# Minibinder design against PhoU

The target is the phosphate-specific transport system accessory protein PhoU, from Bacillota: MSPRVLFEQDLETLKNKVSEMGEHAEISYDRMLYGMRENKEDILKTLLDTDHKMVDMQRSIEAMCLSLLTRQQPVARDMRLVSAALKVVTDIERIGDHVADMVELYLRMGNMNSEGKQEKLLLKMMEEAKDMIHNSVEAFVEGDEANAQKVVEHDDVVDDLFNDMKKEMMQAIREQNLDADRVVDYLMMAKYLEKIGDHAVNIAQWAIFRMTGDMEGVKLY

The starting design is a 66-residue minibinder: NERERQQFADLLRFIIRVAKRFEAEGIGGITRAAVEIVGHRLLPFLVSLLGEDDEELYEAEREALQ

Here is the predicted structure of the unmutated complex.
């Protein structure tokens, strides 16, 4: 088997590892969303533990990327994939961190009013960010530039919902409908979701870089 | 343009930093020689993406490898 065929098999293994890490983060996100929507505190508490599997997956991918970079000179498209993968796994890990942060905050907040405007707005943000996570990782793994561009454009929806939450919090303060601690809690939740959306956009921008070599939209955290 | 050069320099620095972390922690069998190979492989790749030689990228590699 030629060295090039063996190297291409390793690139497929790398893409599969990134896909598995993304799926792990999505499962955690889905458990959070379900637990918050259905008030399942026992499920939410399972998400507080250190995610050793996420850490191990990230290190495994990083090790593989470094190994691939030290082999025979890869062609430019391989270099784009491997270098982007190192950044993509950082974004996926930070999404996982923000899931744990949101769960911790939710358990301190106590049950949200399921019919409140603020809760409904938060849950809508969570659904939009969920779609962005899934589509960004898929776009990177499959090299789907068009799908990646749609994710980048969809960030406007999450940004608009964040601004709507700020307006709702200002109105709640003015009308004395929520105490200050509750207002801060909702704003912190919305901020974590904005950050998750930013990381999903960055994953999509790395998918574009993988295909084109263009870093124009990438943010280096 | 200068923004693009800065982004490539930052990517170069980041990847070398990852390699140096693996060397320092003894993870994945990464040696000092491997850290240097990573830097030397990245530099011509990033120069190719810029379409020209760039002194800032060469400086970034040298500083990151220290």

The site is mostly helical. Target Arg59 and Glu62 form a charged patch beside a largely nonpolar surface of Leu66, Leu69, Met79 and Leu86. The site continues over target Lys87, Trp206 and Phe209 to a loop carrying Met215, Glu216, Val218 and Leu220. The binder's first helix runs from this loop to the charged patch, while its second lies against target Leu69, Thr70, Met79, Arg80 and Phe209.

All structures here, and all verdicts on binding, are computed rather than measured. Each round modifies the working design, meaning the best one so far.

## Round 1

Asp10Ala + Phe45Tyr changes both binder helices. Asp10 rests against target Leu220, and Phe45 against target Met79 and Arg80. Think of the pair as a large predicted downgrade to binding.

The variant cannot be placed reliably on the target, so no contacts explain the loss. The tyrosine hydroxyl may be hard to accommodate, or the aspartate may be missed. The starting design stays.

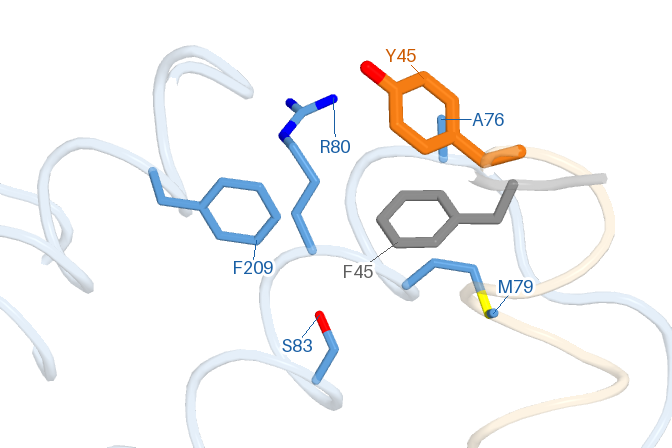
Phe45Tyr, laid onto the earlier pose, with the old side chain gray, the new one orange and target residues including Met79 and Arg80 blue. These views use one predicted model apiece and draw its polar contacts as dashes; the text goes by what most predictions agree on, which may be fewer bonds.

## Round 2

In Phe22His + Ile37Thr, the outgoing phenylalanine covers target Glu62, Ala63 and Leu66, and the isoleucine meets target Thr70. Compared with the working design, the pair is predicted to enhance affinity.

His22 keeps those neighbours, reaches target Arg59 and hydrogen-bonds to Glu62, while Thr37 still meets Thr70. A polar ring plausibly suits this charged patch, though neither replacement is tested alone. Both are carried forward.

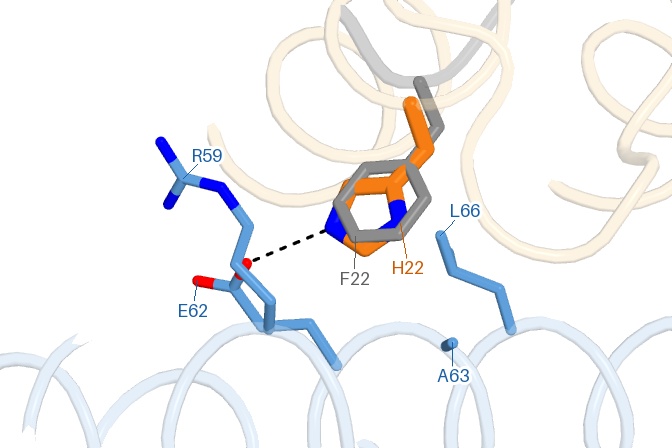
Phe22His beside target Arg59, Glu62, Ala63 and Leu66.

## Round 3

Glu4Leu + Gln7Lys alters the start of the first helix. Glu4 has no lasting partner, while Gln7 hydrogen-bonds to the backbone of target Met215 and Val218. The computed effect on binding is positive.

Leu4 now lies against target Met215. Lys7 keeps the backbone bonds, adds one to target Glu216 and touches Leu220. Leucine probably suits the nonpolar methionine, and the lysine amine the loop's carbonyls. Both join the working design.

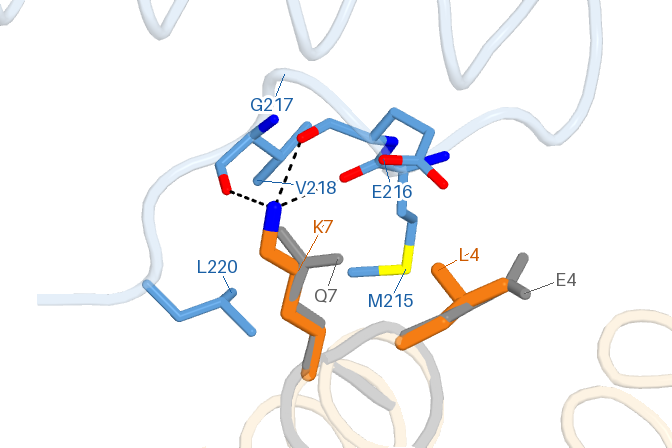
Glu4Leu + Gln7Lys at target Met215, Glu216, Val218 and Leu220.

## Round 4

Ala34Ser + Phe45Met falls in the second helix, where Ala34 grazes target Thr70 and Phe45 leans on target Met79 and Arg80. The pair is expected to leave affinity about intact.

Both new residues keep the same partners. Binder Leu49 gains target Arg80, while binder Val38 loses target Leu66. Position 45 apparently can do without an aromatic ring. Neither replacement is kept.

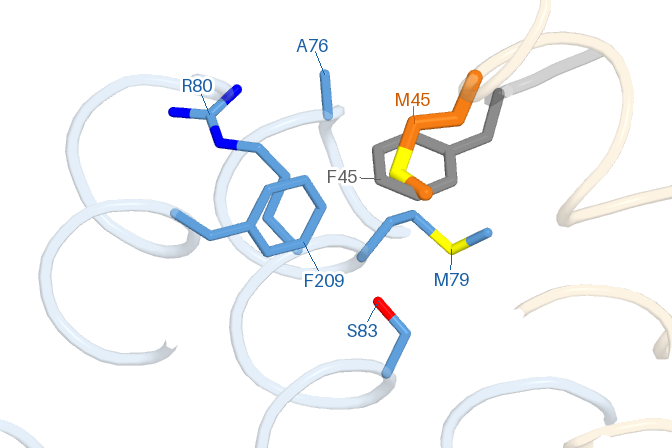
Phe45Met near target Met79, Arg80 and Phe209.

## Round 5

Leu4Arg + Val18Leu + Leu42Met replaces residues that respectively touch target Met215, touch Glu62, and brush Leu69 and Met79. Think of the set as a downgrade to modelled binding.

Leu18 adds target Leu86 and Met42 settles on Leu69, but Arg4 finds no steady partner, and binder Arg21 loses its salt bridge to target Glu62. The losses may outweigh the added packing. The set is dropped.

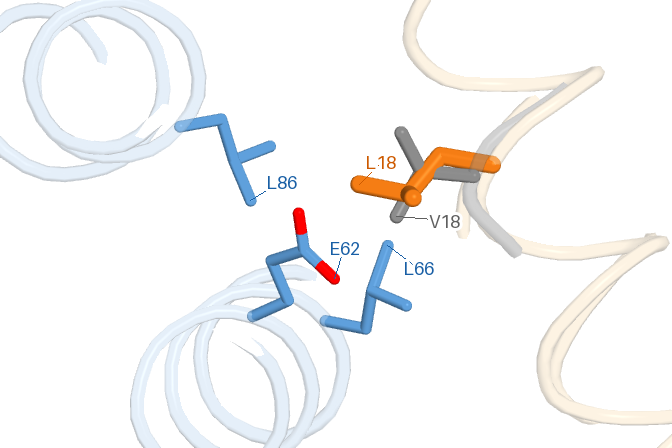
Val18Leu among target Glu62, Leu66 and Leu86.

## Round 6

Val18Arg + Arg21Asn + His22Arg centres on target Glu62, which Val18 touches, Arg21 holds in a salt bridge and His22 engages by a hydrogen bond. Compared with the working design, the set is predicted to reduce affinity sharply.

Both new arginines form salt bridges with Glu62, but Asn21 disengages, and position 22 loses target Arg59 and Ala63. Crowding long cations near Arg59 may cost more than the bridges return. The working design stands.

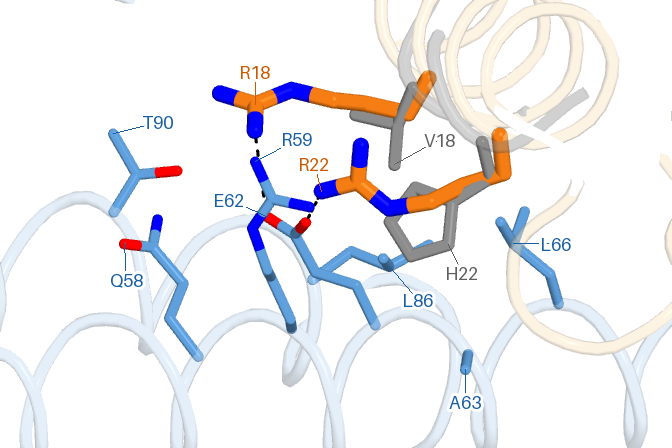
Val18Arg + His22Arg around target Arg59, Glu62 and Leu66.

## Round 7

Ala19Phe + Glu25Ser replaces an alanine resting on target Leu66 and a glutamate salt-bridged to target Arg59. The predicted effect on binding is strongly negative.

Phe19 spans target Leu66 and Leu69, while Ser25 only skims Arg59. Target Thr70 trades binder Thr37 for Val38 and Arg41, suggesting that the bulky ring nudges the second helix. That shift or the missing salt bridge could be responsible, and neither replacement is retained.

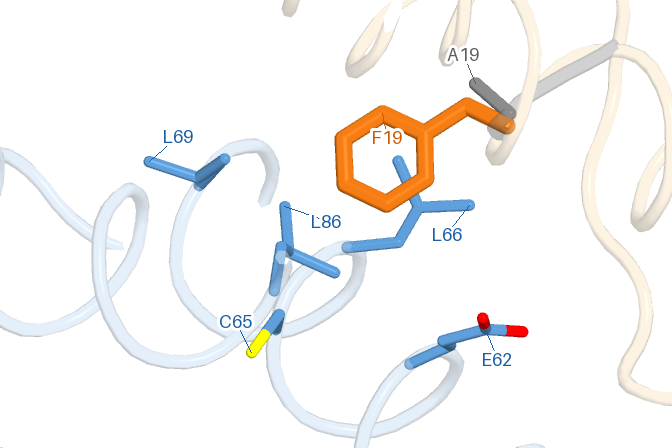
Ala19Phe facing target Leu66 and Leu69.

## Round 8

In Leu11Phe + Val18Leu + Thr37Gln, the outgoing Leu11 sits among target Lys87, Trp206, Met215 and Leu220. Val18 touches target Glu62, and Thr37 target Thr70. The set is expected to raise affinity.

All those contacts persist. Phe11 adds target Ser83 and Phe209, Leu18 adds target Leu86, and binder Leu42 closes on target Leu69. Fuller packing, including contact between aromatic rings, is a likely reason. Val18Leu also appeared in the losing set of round 5, so its own worth is unclear. All three enter the working design.

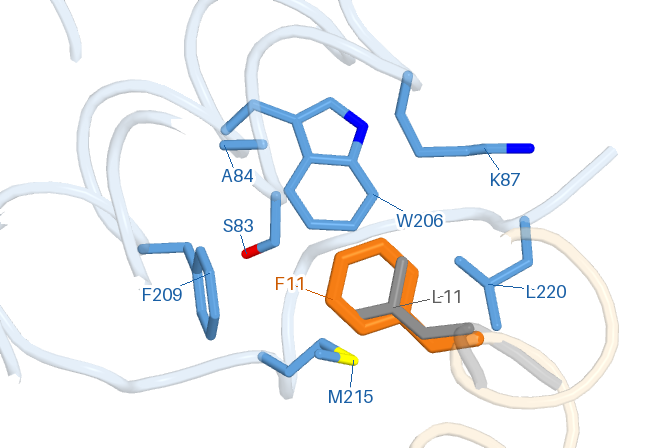
Leu11Phe among target Ser83, Lys87, Trp206, Phe209 and Met215.

## Round 9

Phe11Met + Phe14Leu + Ala19Leu replaces the ring beside target Trp206 and Phe209, the ring over Leu86 and Lys87, and the alanine on Leu66. Think of this as a major downgrade to predicted binding.

Met11 loses target Phe209, Met215 and Leu220, Leu14 makes only glancing contact, and Leu19 gains no partner. Binder Lys7 exchanges its backbone bonds for a salt bridge to target Glu216. The rings may help seat the whole helix. The set is discarded.

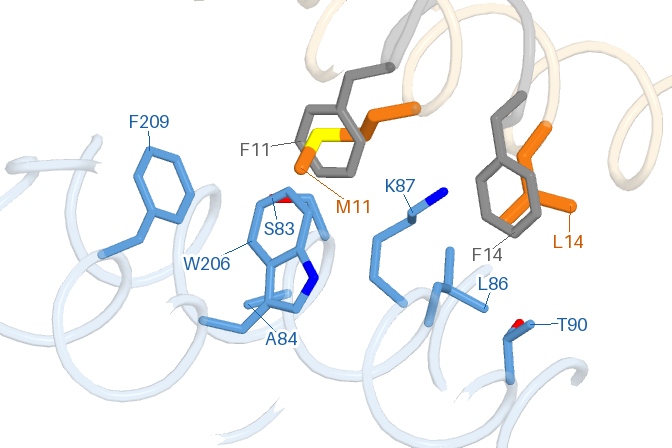
Phe11Met + Phe14Leu by target Leu86, Lys87, Trp206 and Phe209.

## Round 10

Ala19Val + His22Glu + Glu25Asp changes the binder's contact with target Leu66, its hydrogen bond to Glu62 and its salt bridge to Arg59. Relative to the working design, affinity is predicted to fall steeply.

No dependable bound structure emerges. Glu22 might repel target Glu62, and the shorter Asp25 might not reach Arg59, but both ideas are conjecture. Nothing is carried forward.

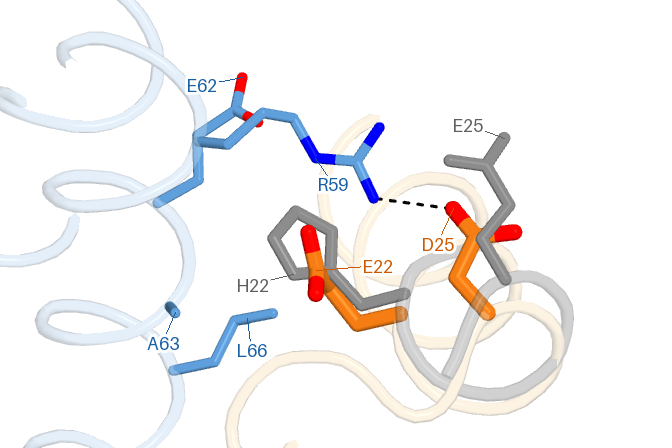
His22Glu + Glu25Asp opposite target Arg59 and Glu62.

## Round 11

Phe14Gln + Ile27Trp replaces the ring on target Leu86 and Lys87, along with a binder loop residue touching target Arg59. The effect on computed binding is strongly negative.

The variant's placement is too uncertain to read contacts from. Glutamine may cover leucine and the lysine's hydrocarbon stem poorly, or tryptophan may be too large for its spot. The working design is unchanged.

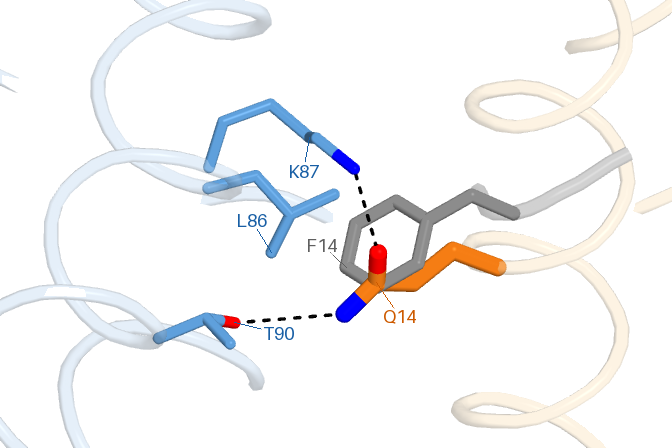
Phe14Gln next to target Leu86, Lys87 and Thr90.

## Round 12

Lys7Leu + Arg21Met + Leu49Phe involves residues that respectively bond to the target loop's backbone, pair with target Glu62 and touch target Phe209. The set is expected to lower affinity greatly.

There is no trustworthy arrangement to inspect. Leucine and methionine side chains cannot reproduce the polar bonds they replace, which is one possible cause. All three are set aside.

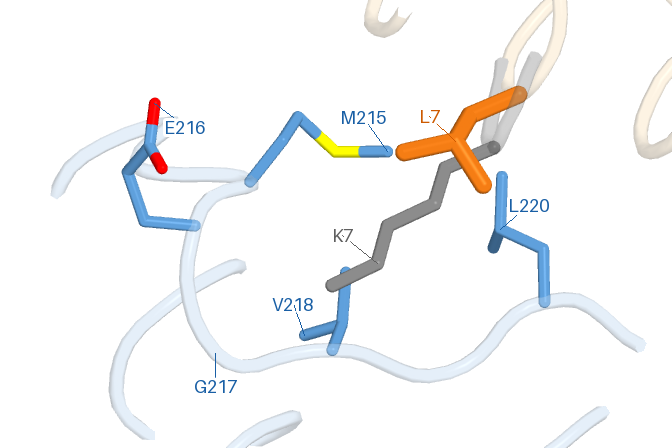
Lys7Leu at target Met215, Glu216 and Val218.

## Round 13

Lys7Leu + Phe14Leu + Glu25Asp spans the first helix, where the old residues engage the target's Met215 loop, Leu86 and Lys87, and Arg59, in that order. Think of it as a severe downgrade to expected binding.

New contacts cannot be assigned with confidence. The helix may be loosened at both ends and in the middle at once, with no single replacement identifiable as the cause. None is adopted.

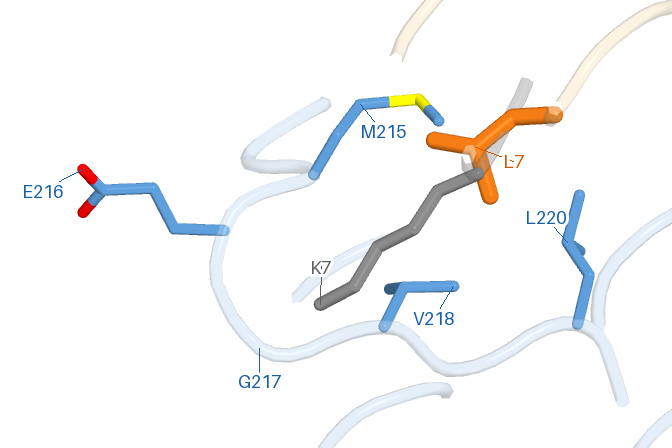
Lys7Leu alongside target Met215, Val218 and Leu220.

## Round 14

In Leu18Phe + Arg41Glu, the leucine lies between target Glu62 and Leu86. The arginine, on the second helix, touches target Thr70 and hydrogen-bonds to the backbone of Arg71. Against the working design, the pair is predicted to reduce affinity substantially.

The complex is left poorly defined. Glutamate cannot donate a hydrogen bond to a backbone carbonyl, which may matter, and phenylalanine may overfill position 18. Both are dropped.

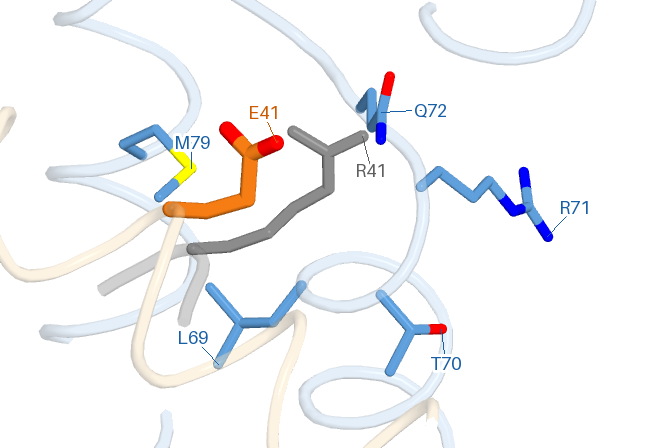
Arg41Glu near target Leu69, Thr70 and Arg71.

## Round 15

Glu25Asp + Arg41Asp shortens the partner of target Arg59 and reverses the charge beside target Thr70 and Arg71. The modelled effect on binding is heavily negative.

Again no reliable contacts are available. The result fits a need for reach at position 25, an intolerance of acids at position 41, or both. The working design stays.

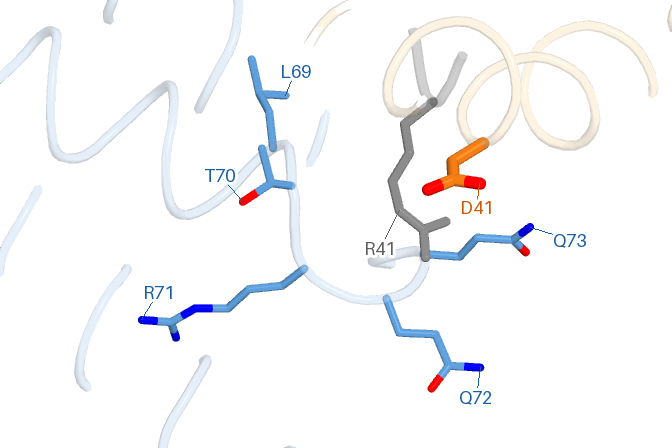
Arg41Asp beside target Thr70, Arg71 and Gln72.

## Round 16

Ala34Lys + Arg41Asn + Ser48Asp lies along the second helix. Ala34 brushes target Thr70, Arg41 engages target Thr70 and Arg71, and Ser48 has no regular partner. The set is expected to leave affinity essentially intact.

Lys34 now rests on Thr70, Asn41 hydrogen-bonds to the backbone of target Leu69, and Asp48 remains free. A neutral donor seems able to serve at position 41, although Lys34 may be compensating for the arginine. The set is not carried forward.

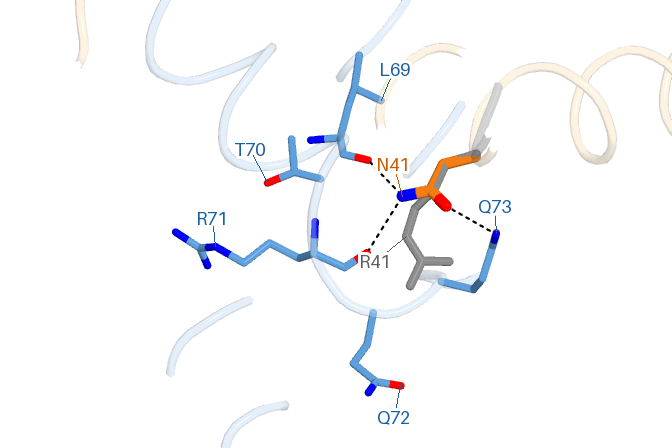
Arg41Asn by target Leu69, Thr70 and Arg71.

## The final design

The best design overall comes from round 8 and is predicted to bind far better than the start. It carries Glu4Leu + Gln7Lys + Leu11Phe + Val18Leu + Phe22His + Ile37Gln.

Its sequence is: NERLRQKFADFLRFIIRLAKRHEAEGIGGITRAAVEQVGHRLLPFLVSLLGEDDEELYEAEREALQ

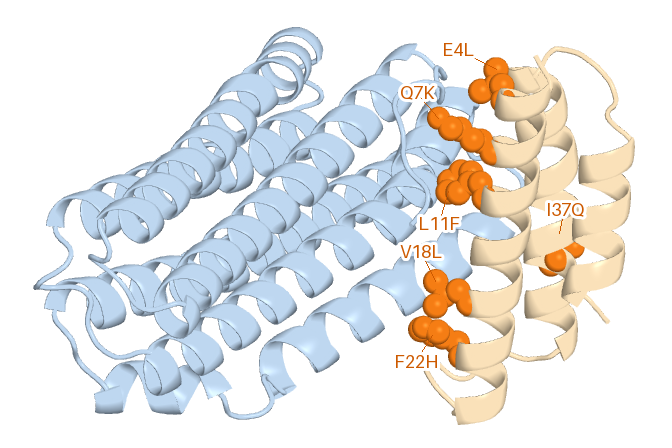
The final complex, with the target pale blue, the binder pale orange and side chains that differ from the start as orange spheres.

## What PhoU wants from a binder

Because replacements always came in groups, these preferences are inferences. The predictions favor a first helix with a large nonpolar centre: phenylalanine at 11 against target Trp206 and Phe209, phenylalanine at 14 over target Leu86 and Lys87, and aliphatic residues at 15 and 18. At the target loop, they favor leucine at 4 and a hydrogen-bond donor such as lysine at 7. At the charged patch, they favor binder Arg21 and His22 for target Glu62, and binder Glu25 for target Arg59.

The second helix appears more tolerant, accepting a polar residue at 37, a donor at 41, and phenylalanine or methionine at 45.

The predictions disfavor combinations that remove the rings at 11 or 14, enlarge binder Ala19, shorten binder Glu25, make 7 or 21 nonpolar, crowd arginines around target Glu62, or put an acid at 22 or 41.